# Fitting a nanobody to a Micromonospora sigma factor

An arginine on one of the target's helices sits at the heart of this site, offering a positive charge, several hydrogen-bond donors and a long stem to lie against. The target is a Micromonospora sigma factor, possibly a single domain of it. All structures and binding outcomes here are computed, not measured.

Target: MDGAEPAFEEFVRARWTSPVRYGYVLTGSPHDAADLAQEALARLGSAWPRVVRRDNPDAYVRTTMARLHISW

Starting nanobody: QVQLVETGGGSVQAGDSLTLSCAASERIDSLLVLGWYRQVPGKEREPVAALRVLSGKTNYADSVEGRFTISRDNAKNTMYLRMSSLKPEDTAVYYCAAIADGYSGGGFDYWGQGTQVTVSS

Here is the predicted structure of the unmutated complex.
């Protein structure tokens, strides 16, 4: 069904493991992966109305994690 | 969008301390990463320090670890680089920089004009 924007909490519940797996690819460390994913998801939550209208929250999370990681 | 302005550079002697300031035109607590870079003429800019805004976690170049501290004051929209035990090798133009959010491409989105730090032996 088109029309309703999904809630941020629903997105996180459905997809939280994907950013953690990506964080492990980036860092090689379960602890660092969890930290990176947590920070990126917190940022997504703050930006949710804007990002969900742009239609790619998964890409936002991956890009945010990459930018956090590269600056480290 | 975000304007960054460095102050605090100057000439000092080896062993001295110096604190650089970087004022932002918008709220720094909404940014993703704050950073300091430096550049010696004829060389590429190199990272000095970074701060992840939400978590507060910091990272430093090996050459400055234990001597430099990045910090911020959200109320003043200002980030800082406190440099202690300065060495002639720290002589460079120092730039503050920021990453705004996760949508932009690689690298830092905003840069200051740079401030010169000169350390004499």
């Amino acid at each position: 069904m088109d029309g309703a924007e999904p809630a941020f909490e629903e997105f996180v519940r459905a997809r939280w493991t994907s950013p953690v797996r990506y964080g492990y690819v980036l860092t090689g460390s379960p602890h660092d992966a969890a930290d990176l994913a947590q920070e990126a998801l917190a940022r997504l939550g703050s930006a949710w109305p804007r990002v969900v209208r742009r239609d790619n929250p998964d890409a936002y999370v991956r890009t945010t994690m990459a930018r956090l990681h590269i600056s480290w | 969008q975000v304007q960054l302005v460095e102050t605090g550079g100057g000439s000092v002697q080896a062993g001295d301390s110096l604190t650089l300031s970087c004022a932002a035109s918008e709220r720094i607590d909404s940014l993703l990463v704050l950073g300091w870079y430096r550049q010696v003429p004829g060389k590429e800019r190199e990272p000095v320090a970074a701060l992840r805004v939400l978590s507060g976690k910091t990272n430093y170049a090996d050459s400055v670890e234990g001597r430099f501290t990045i910090s911020r004051d959200n109320a003043k929209n200002t980030m800082y680089l406190r440099m202690s035990s300065l060495k002639p090798e720290d002589t460079a133009v120092y730039y503050c920089a920021a990453i705004a959010d996760g949508y932009s491409g690689g690298g830092f989105d905003y840069w200051g004009q740079g401030t010169q730090v000169t350390v004499s032996s």

Numbering runs sequentially along each chain, not by an antibody scheme. Initially, the binder's CDR3 loop surrounds that arginine, target Arg67, while CDR1 meets target Arg43 and CDR2 reaches target Glu39 and Trp72. Each design makes replacements in the best binder so far, the incumbent.

## 1. Position 100

Would glycine in place of Ala100 hurt the binder's grip?

Result: No, predicted binding holds about steady, and the incumbent stays. Alanine has no steady contact, whereas glycine's backbone hydrogen-bonds to target Arg67. Binder Asp101 gains a bond to target Tyr60, but binder Ser30 loses one to target Arg43, perhaps cancelling the benefit.

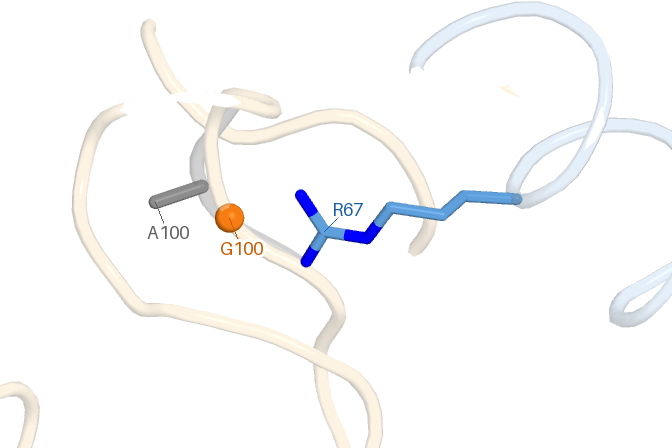
Glycine (orange) in place of Ala100 (gray), with target Arg67 (blue). The close-ups each come from a single predicted structure, whose polar contacts are dashed; the text follows the consensus of the predictions, so the two can differ.

## 2. Position 105

Does histidine in place of Gly105 raise binding?

Result: It doesn't; computed binding is essentially flat, and the incumbent stays. Both residues bond to target Arg67 through the backbone, so the ring apparently adds little.

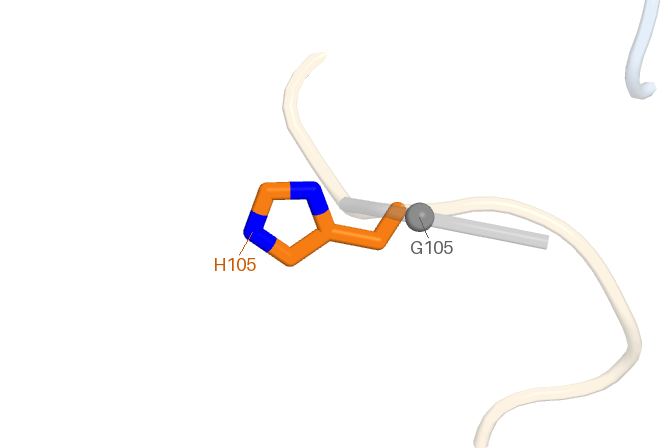
Histidine in place of Gly105, with no target residue near enough to draw.

## 3. Positions 31, 54 and 102

True or false: with phenylalanine in place of Leu31, tryptophan in place of Leu54 and proline in place of Gly102, the nanobody binds less well?

Result: False; it is predicted to bind far better and becomes the incumbent. Phe31 keeps the backbone bond to target Arg43. Trp54 extends leucine's contact with target Glu39 to Ala42 and Arg43, though binder Arg52 and Ser55 lose their hold on Glu39. Where glycine only grazed the target, Pro102 rests against its Tyr60, Thr63 and Thr64. Proline may both fill space and stiffen CDR3, but no replacement can take sole credit.

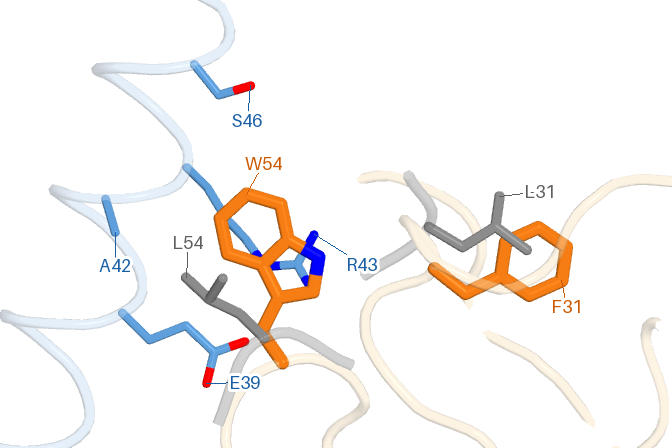
Tryptophan in place of Leu54 and phenylalanine in place of Leu31, with target Glu39, Ala42, Arg43 and Ser46.

## 4. Positions 33, 52 and 108

Could you tell me whether alanine in place of Val33, isoleucine in place of Arg52 and serine in place of Phe108 improve affinity?

Result: No, predicted affinity drops sharply. In the incumbent, Val33 lies against target Leu68 and Ile70, Arg52 bonds to Leu68's backbone, and Phe108 brushes Ile70. Now the binder sits differently: Ile52 meets target Val25 and Leu26, Ala33 grazes Val25, and Ser108 has no steady partner. Losing the hold around Leu68 may explain the move.

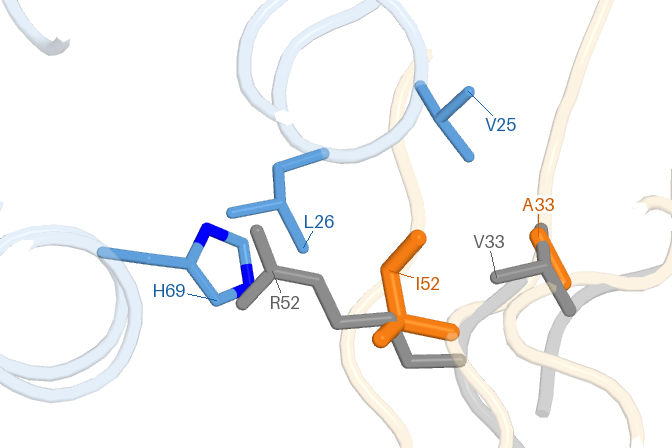
Isoleucine in place of Arg52 and alanine in place of Val33, with target Val25, Leu26 and His69, the old binder laid onto the new pose.

## 5. Positions 30, 31 and 33

Would glutamate in place of Ser30, aspartate in place of Phe31 and glutamine in place of Val33 loosen the grip?

Result: Yes, modelled binding weakens greatly, and no reliable pose emerges. Ser30 and Phe31 offer backbone bonds to target Arg43, and Val33 touches target Leu68 and Ile70. Acids might seem to suit an arginine, but these bonds depend on loop shape, which the replacements may disturb.

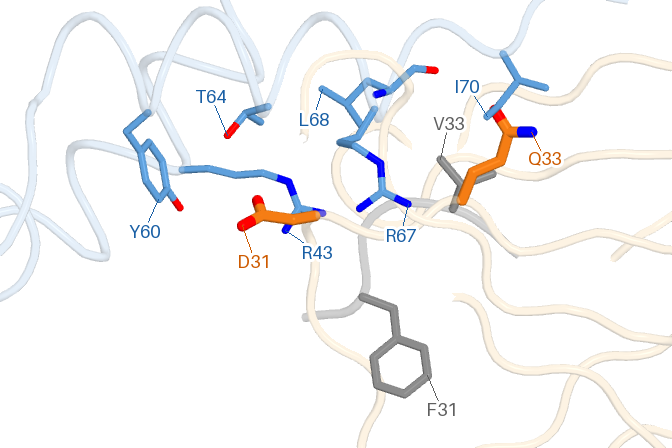
Glutamine in place of Val33 and aspartate in place of Phe31, laid onto the earlier pose near target Arg43, Leu68 and Ile70.

## 6. Positions 32 and 103

Do isoleucine in place of Leu32 and phenylalanine in place of Tyr103 raise binding?

Result: They don't; predicted binding falls steeply, and the placement is uncertain. Leu32 nestles among target Arg43, Thr64, Arg67 and Leu68, where isoleucine's earlier branch may fit poorly. Tyr103 hydrogen-bonds to target Arg50 and Asp55, and phenylalanine lacks its hydroxyl. Either could be responsible.

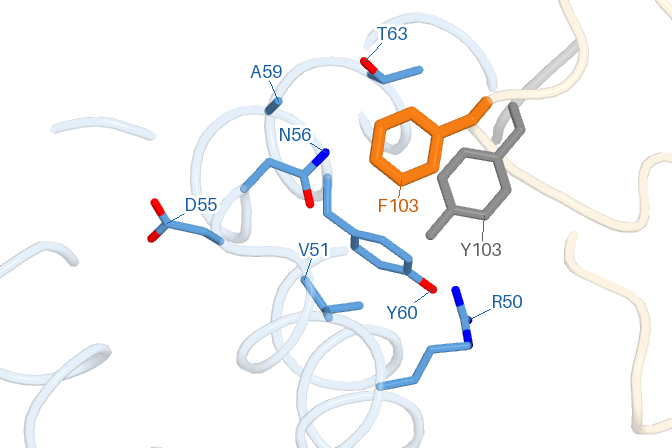
Phenylalanine in place of Tyr103, with target Arg50, Asp55 and Tyr60.

## 7. Positions 32, 102 and 106

True or false: phenylalanine in place of Leu32, asparagine in place of Pro102 and glutamate in place of Gly106 leave the binder weaker?

Result: True, far weaker by prediction, with no dependable pose. Phenylalanine may crowd leucine's niche, while asparagine gives up proline's ring against target Tyr60, Thr63 and Thr64. Gly106 only skims target Arg67, and an acid there does not rescue the combination.

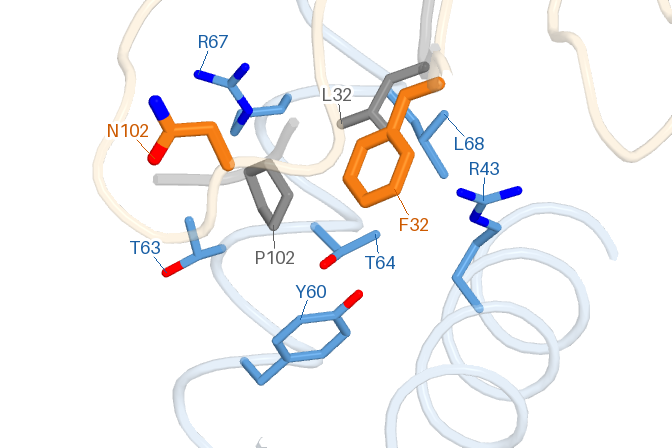
Phenylalanine in place of Leu32 and asparagine in place of Pro102, with target Arg43, Tyr60, Thr64 and Leu68.

## 8. Positions 32 and 103

Can you tell me whether phenylalanine in place of Leu32 and leucine in place of Tyr103 improve affinity?

Result: No, computed affinity drops heavily, and the pose is unresolved. Leu103 has neither tyrosine's hydroxyl nor its flat ring against target Tyr60. Phe32 may again be too bulky, so greasiness alone seems insufficient for this pair.

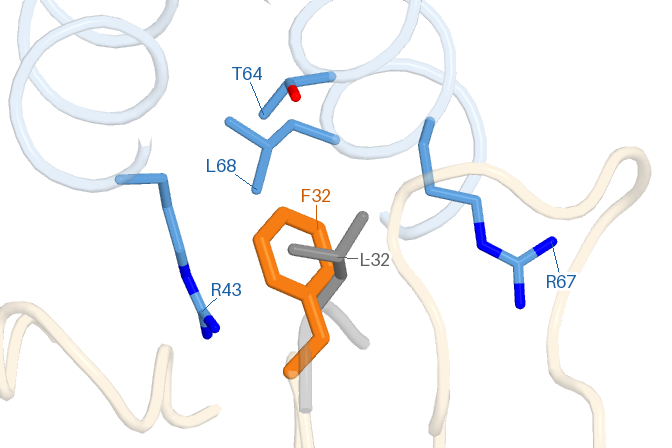
Phenylalanine in place of Leu32, with target Arg43, Thr64, Arg67 and Leu68.

## 9. Positions 55, 57 and 106

Would arginine in place of Ser55, leucine in place of Lys57 and proline in place of Gly106 hurt binding?

Result: Yes, predicted binding is much weaker, without a trustworthy pose. The originals only brush target Glu39, Asp32 and Arg67, respectively, so contacts do not explain the loss. Proline may forbid a backbone shape that glycine allows.

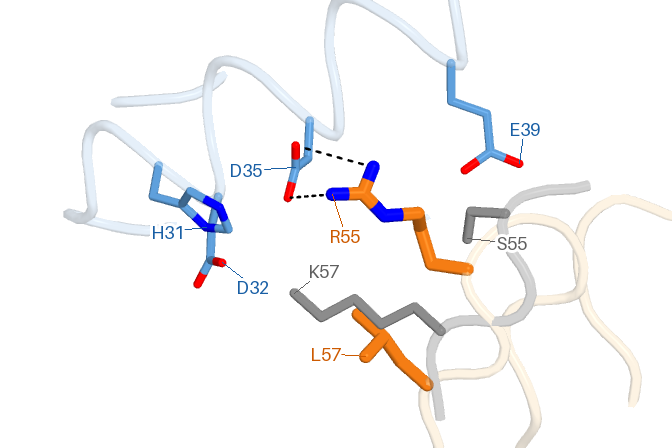
Arginine in place of Ser55 and leucine in place of Lys57, with target Asp32, Asp35 and Glu39.

## 10. Positions 52 and 107

Do lysine in place of Arg52 and leucine in place of Gly107 strengthen binding?

Result: They don't; modelled binding is far lower, with no settled pose. Lysine keeps the charge but may miss arginine's bond to the backbone of target Leu68. Gly107 bonds to target Arg67 through its own backbone, an approach a side chain could obstruct.

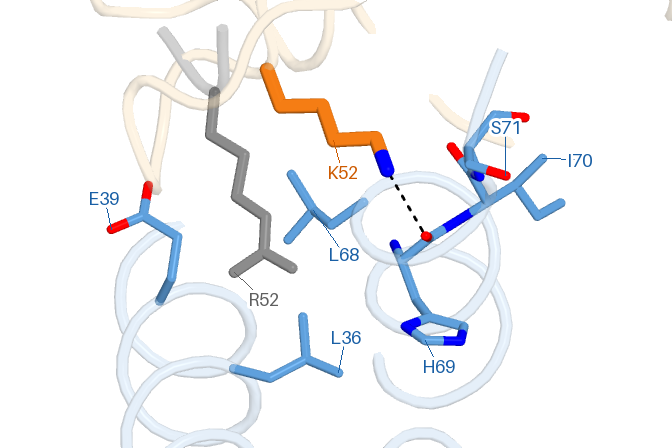
Lysine in place of Arg52, with target Leu36, Glu39 and Leu68.

## 11. Positions 102 and 103

True or false: with leucine in place of Pro102 and valine in place of Tyr103, the binder falls short of the incumbent?

Result: True, it is expected to bind far less well, and its position is unclear. Both original rings lie against target Tyr60. The replacements probably sacrifice that fit, along with tyrosine's bonds to target Arg50 and Asp55.

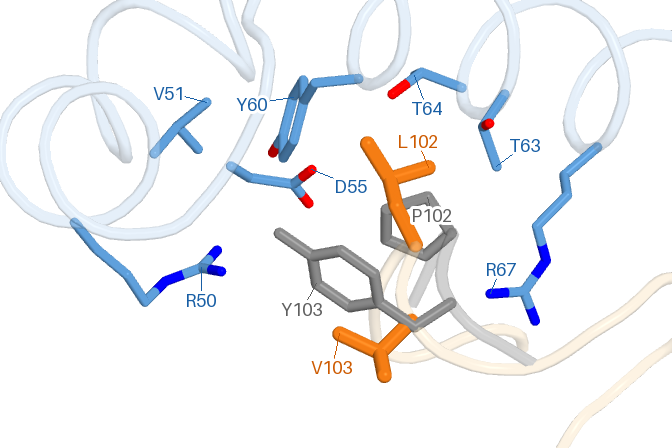
Leucine in place of Pro102 and valine in place of Tyr103, with target Arg50, Asp55, Tyr60 and Thr63.

## 12. Position 33

Could you say whether glutamine in place of Val33 improves affinity?

Result: Yes, predicted affinity improves, making this the incumbent. Valine offers only nonpolar contact with target Leu68 and Ile70. Glutamine still leans on Leu68 and also hydrogen-bonds to its backbone, a plausible source of the gain. Binder Leu32 and Arg52 stop resting on Leu68, while binder Pro47 picks up Ile70. In hindsight, design 5 probably suffers from its acidic replacements.

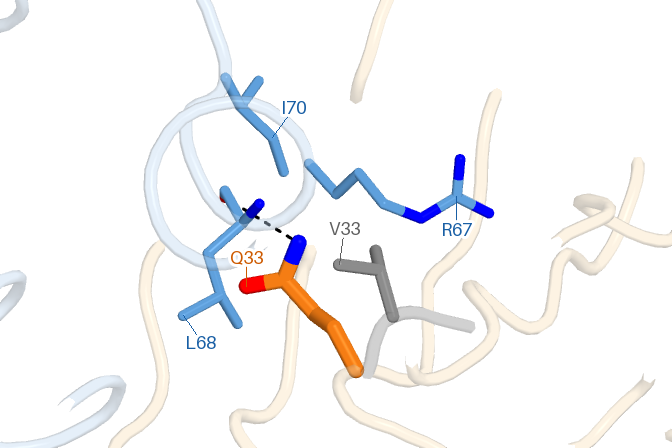
Glutamine in place of Val33, with target Arg67, Leu68 and Ile70.

## 13. Positions 52 and 101

Would glutamate in place of Arg52 and arginine in place of Asp101 weaken the grip?

Result: Yes, severely in the prediction, and no credible pose remains. Arg52 now lies against target Leu36 and Glu39, while Asp101 forms a salt bridge with target Arg43 and bonds to target Tyr60. Each reversal would bring like charges together, probably causing repulsion.

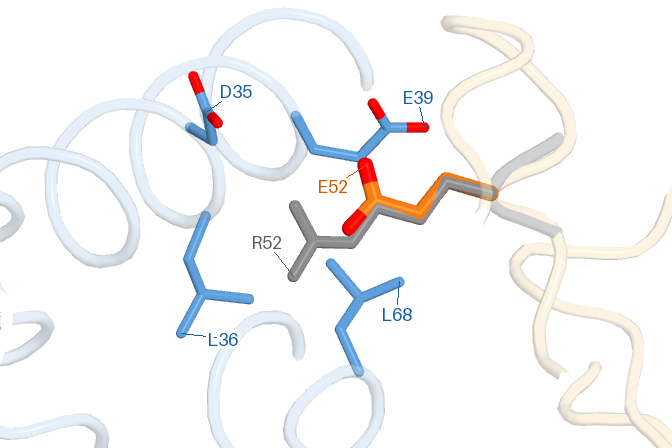
Glutamate in place of Arg52, laid onto the earlier pose near target Asp35, Leu36 and Glu39.

## 14. Positions 29, 103 and 107

Do serine in place of Asp29, leucine in place of Tyr103 and aspartate in place of Gly107 raise binding?

Result: They don't; computed binding falls a long way, leaving the pose in doubt. Asp29 hardly reaches target Arg43. Likelier causes are removing tyrosine's ring from target Val51 and Tyr60, or disturbing glycine's backbone bond to target Arg67.

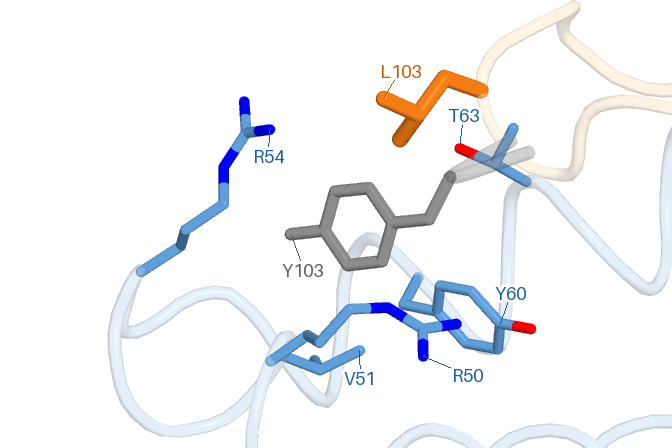
Leucine in place of Tyr103, laid onto the earlier pose near target Arg50, Val51 and Tyr60.

## 15. Positions 32, 52 and 99

True or false: serine in place of Leu32, lysine in place of Arg52 and methionine in place of Ile99 cost the binder affinity?

Result: True, the predicted loss is large, with no firm pose. Serine may be too small to cover target Arg43 and Thr64 as leucine does. The other replacements reshape side chains resting on target Glu39 and Arg67, so blame cannot be assigned.

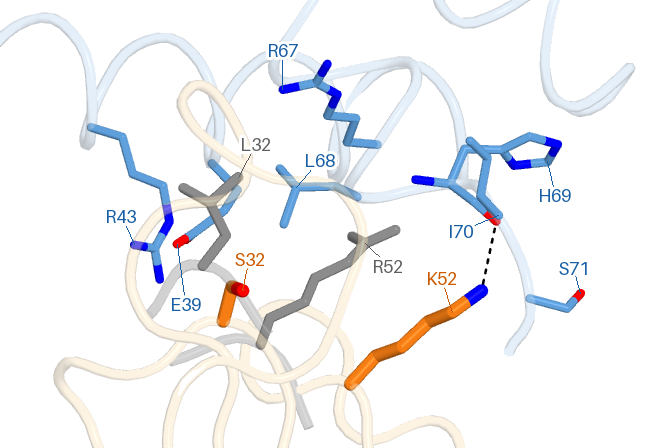
Lysine in place of Arg52 and serine in place of Leu32, with target Glu39, Arg43 and Leu68.

## 16. Positions 31 and 52

Can you say whether tyrosine in place of Phe31 and lysine in place of Arg52 improve affinity?

Result: No, modelled affinity drops sharply, and the pose is unreliable. Tyrosine could in principle keep the backbone bond to target Arg43. Suspicion falls on losing arginine's broad, flat tip beside target Leu36 and Glu39, though lysine is never tested alone.

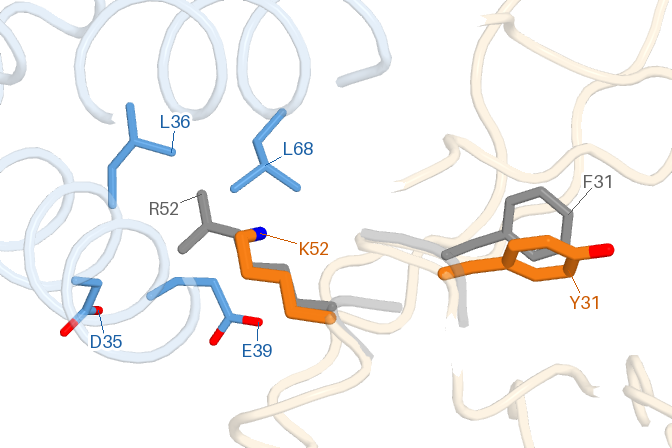
Lysine in place of Arg52 and tyrosine in place of Phe31, with target Asp35, Leu36 and Glu39.

## 17. Positions 54 and 100

Would leucine in place of Trp54 and glycine in place of Ala100 hurt the grip?

Result: No, predicted binding improves, and this becomes the incumbent. Tryptophan touches target Glu39 and Ala42, whereas the restored leucine lies on Ala42 and Arg43. Gly100 keeps the backbone bond that alanine by now makes to target Arg67, and binder Phe108 gains another. Glycine is neutral in design 1, so the benefit may come from leucine, the pairing or the changed surroundings.

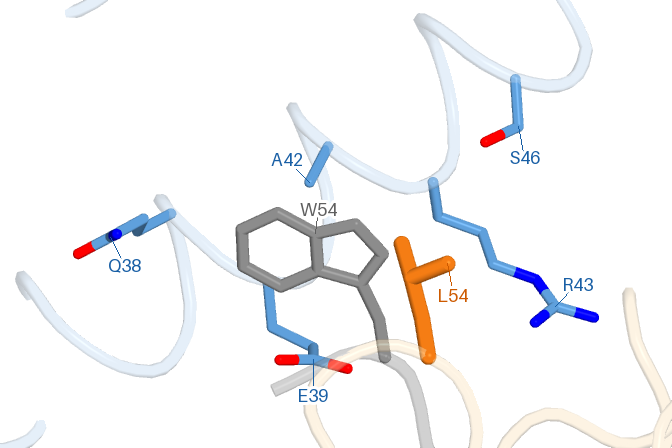
Leucine in place of Trp54, with target Glu39, Ala42 and Arg43.

## What this target wants

Design 17 is the best overall, with a confidently modelled interface and far better predicted binding than the start. It carries forward Phe31, Gln33, Gly100 and Pro102.

Final nanobody: QVQLVETGGGSVQAGDSLTLSCAASERIDSFLQLGWYRQVPGKEREPVAALRVLSGKTNYADSVEGRFTISRDNAKNTMYLRMSSLKPEDTAVYYCAAIGDPYSGGGFDYWGQGTQVTVSS

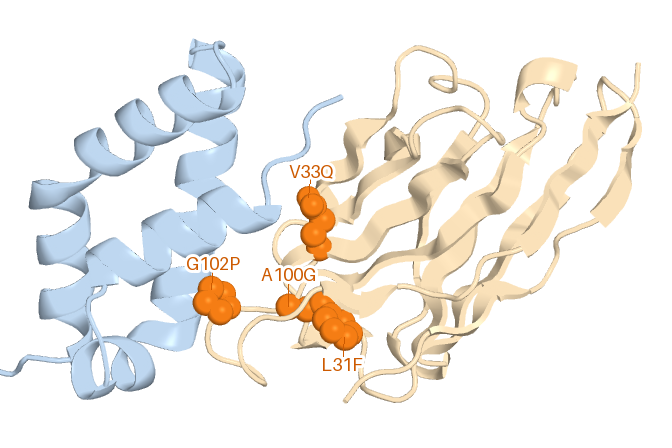
The final complex, target pale blue and binder pale orange, with side chains that differ from the start as orange spheres.

The predictions favor a CDR3 that wraps target Arg67 with backbone bonds from Gly100, Gly107 and Phe108, nonpolar contact from Ile99 and a salt bridge from Asp109. They also favor an acid at binder position 101 for target Arg43, and the rings of binder Pro102 and Tyr103 against target Tyr60, with the tyrosine bonding to target Asp55.

In CDR1, the favored pattern is a backbone bond from Phe31 to target Arg43, leucine at 32, and glutamine at 33 to reach the backbone of target Leu68. In CDR2, it is Arg52 and Ser55 beside target Glu39, with leucine sufficient at 54. Binder Pro47, Ala50, Asn59 and Ala61 cradle target Trp72.

The predictions discourage like charges facing across the interface, side chains at binder position 107, and even conservative replacements of binder Leu32, Arg52 or Tyr103. Those warnings all come from combined replacements, so each remains an inference.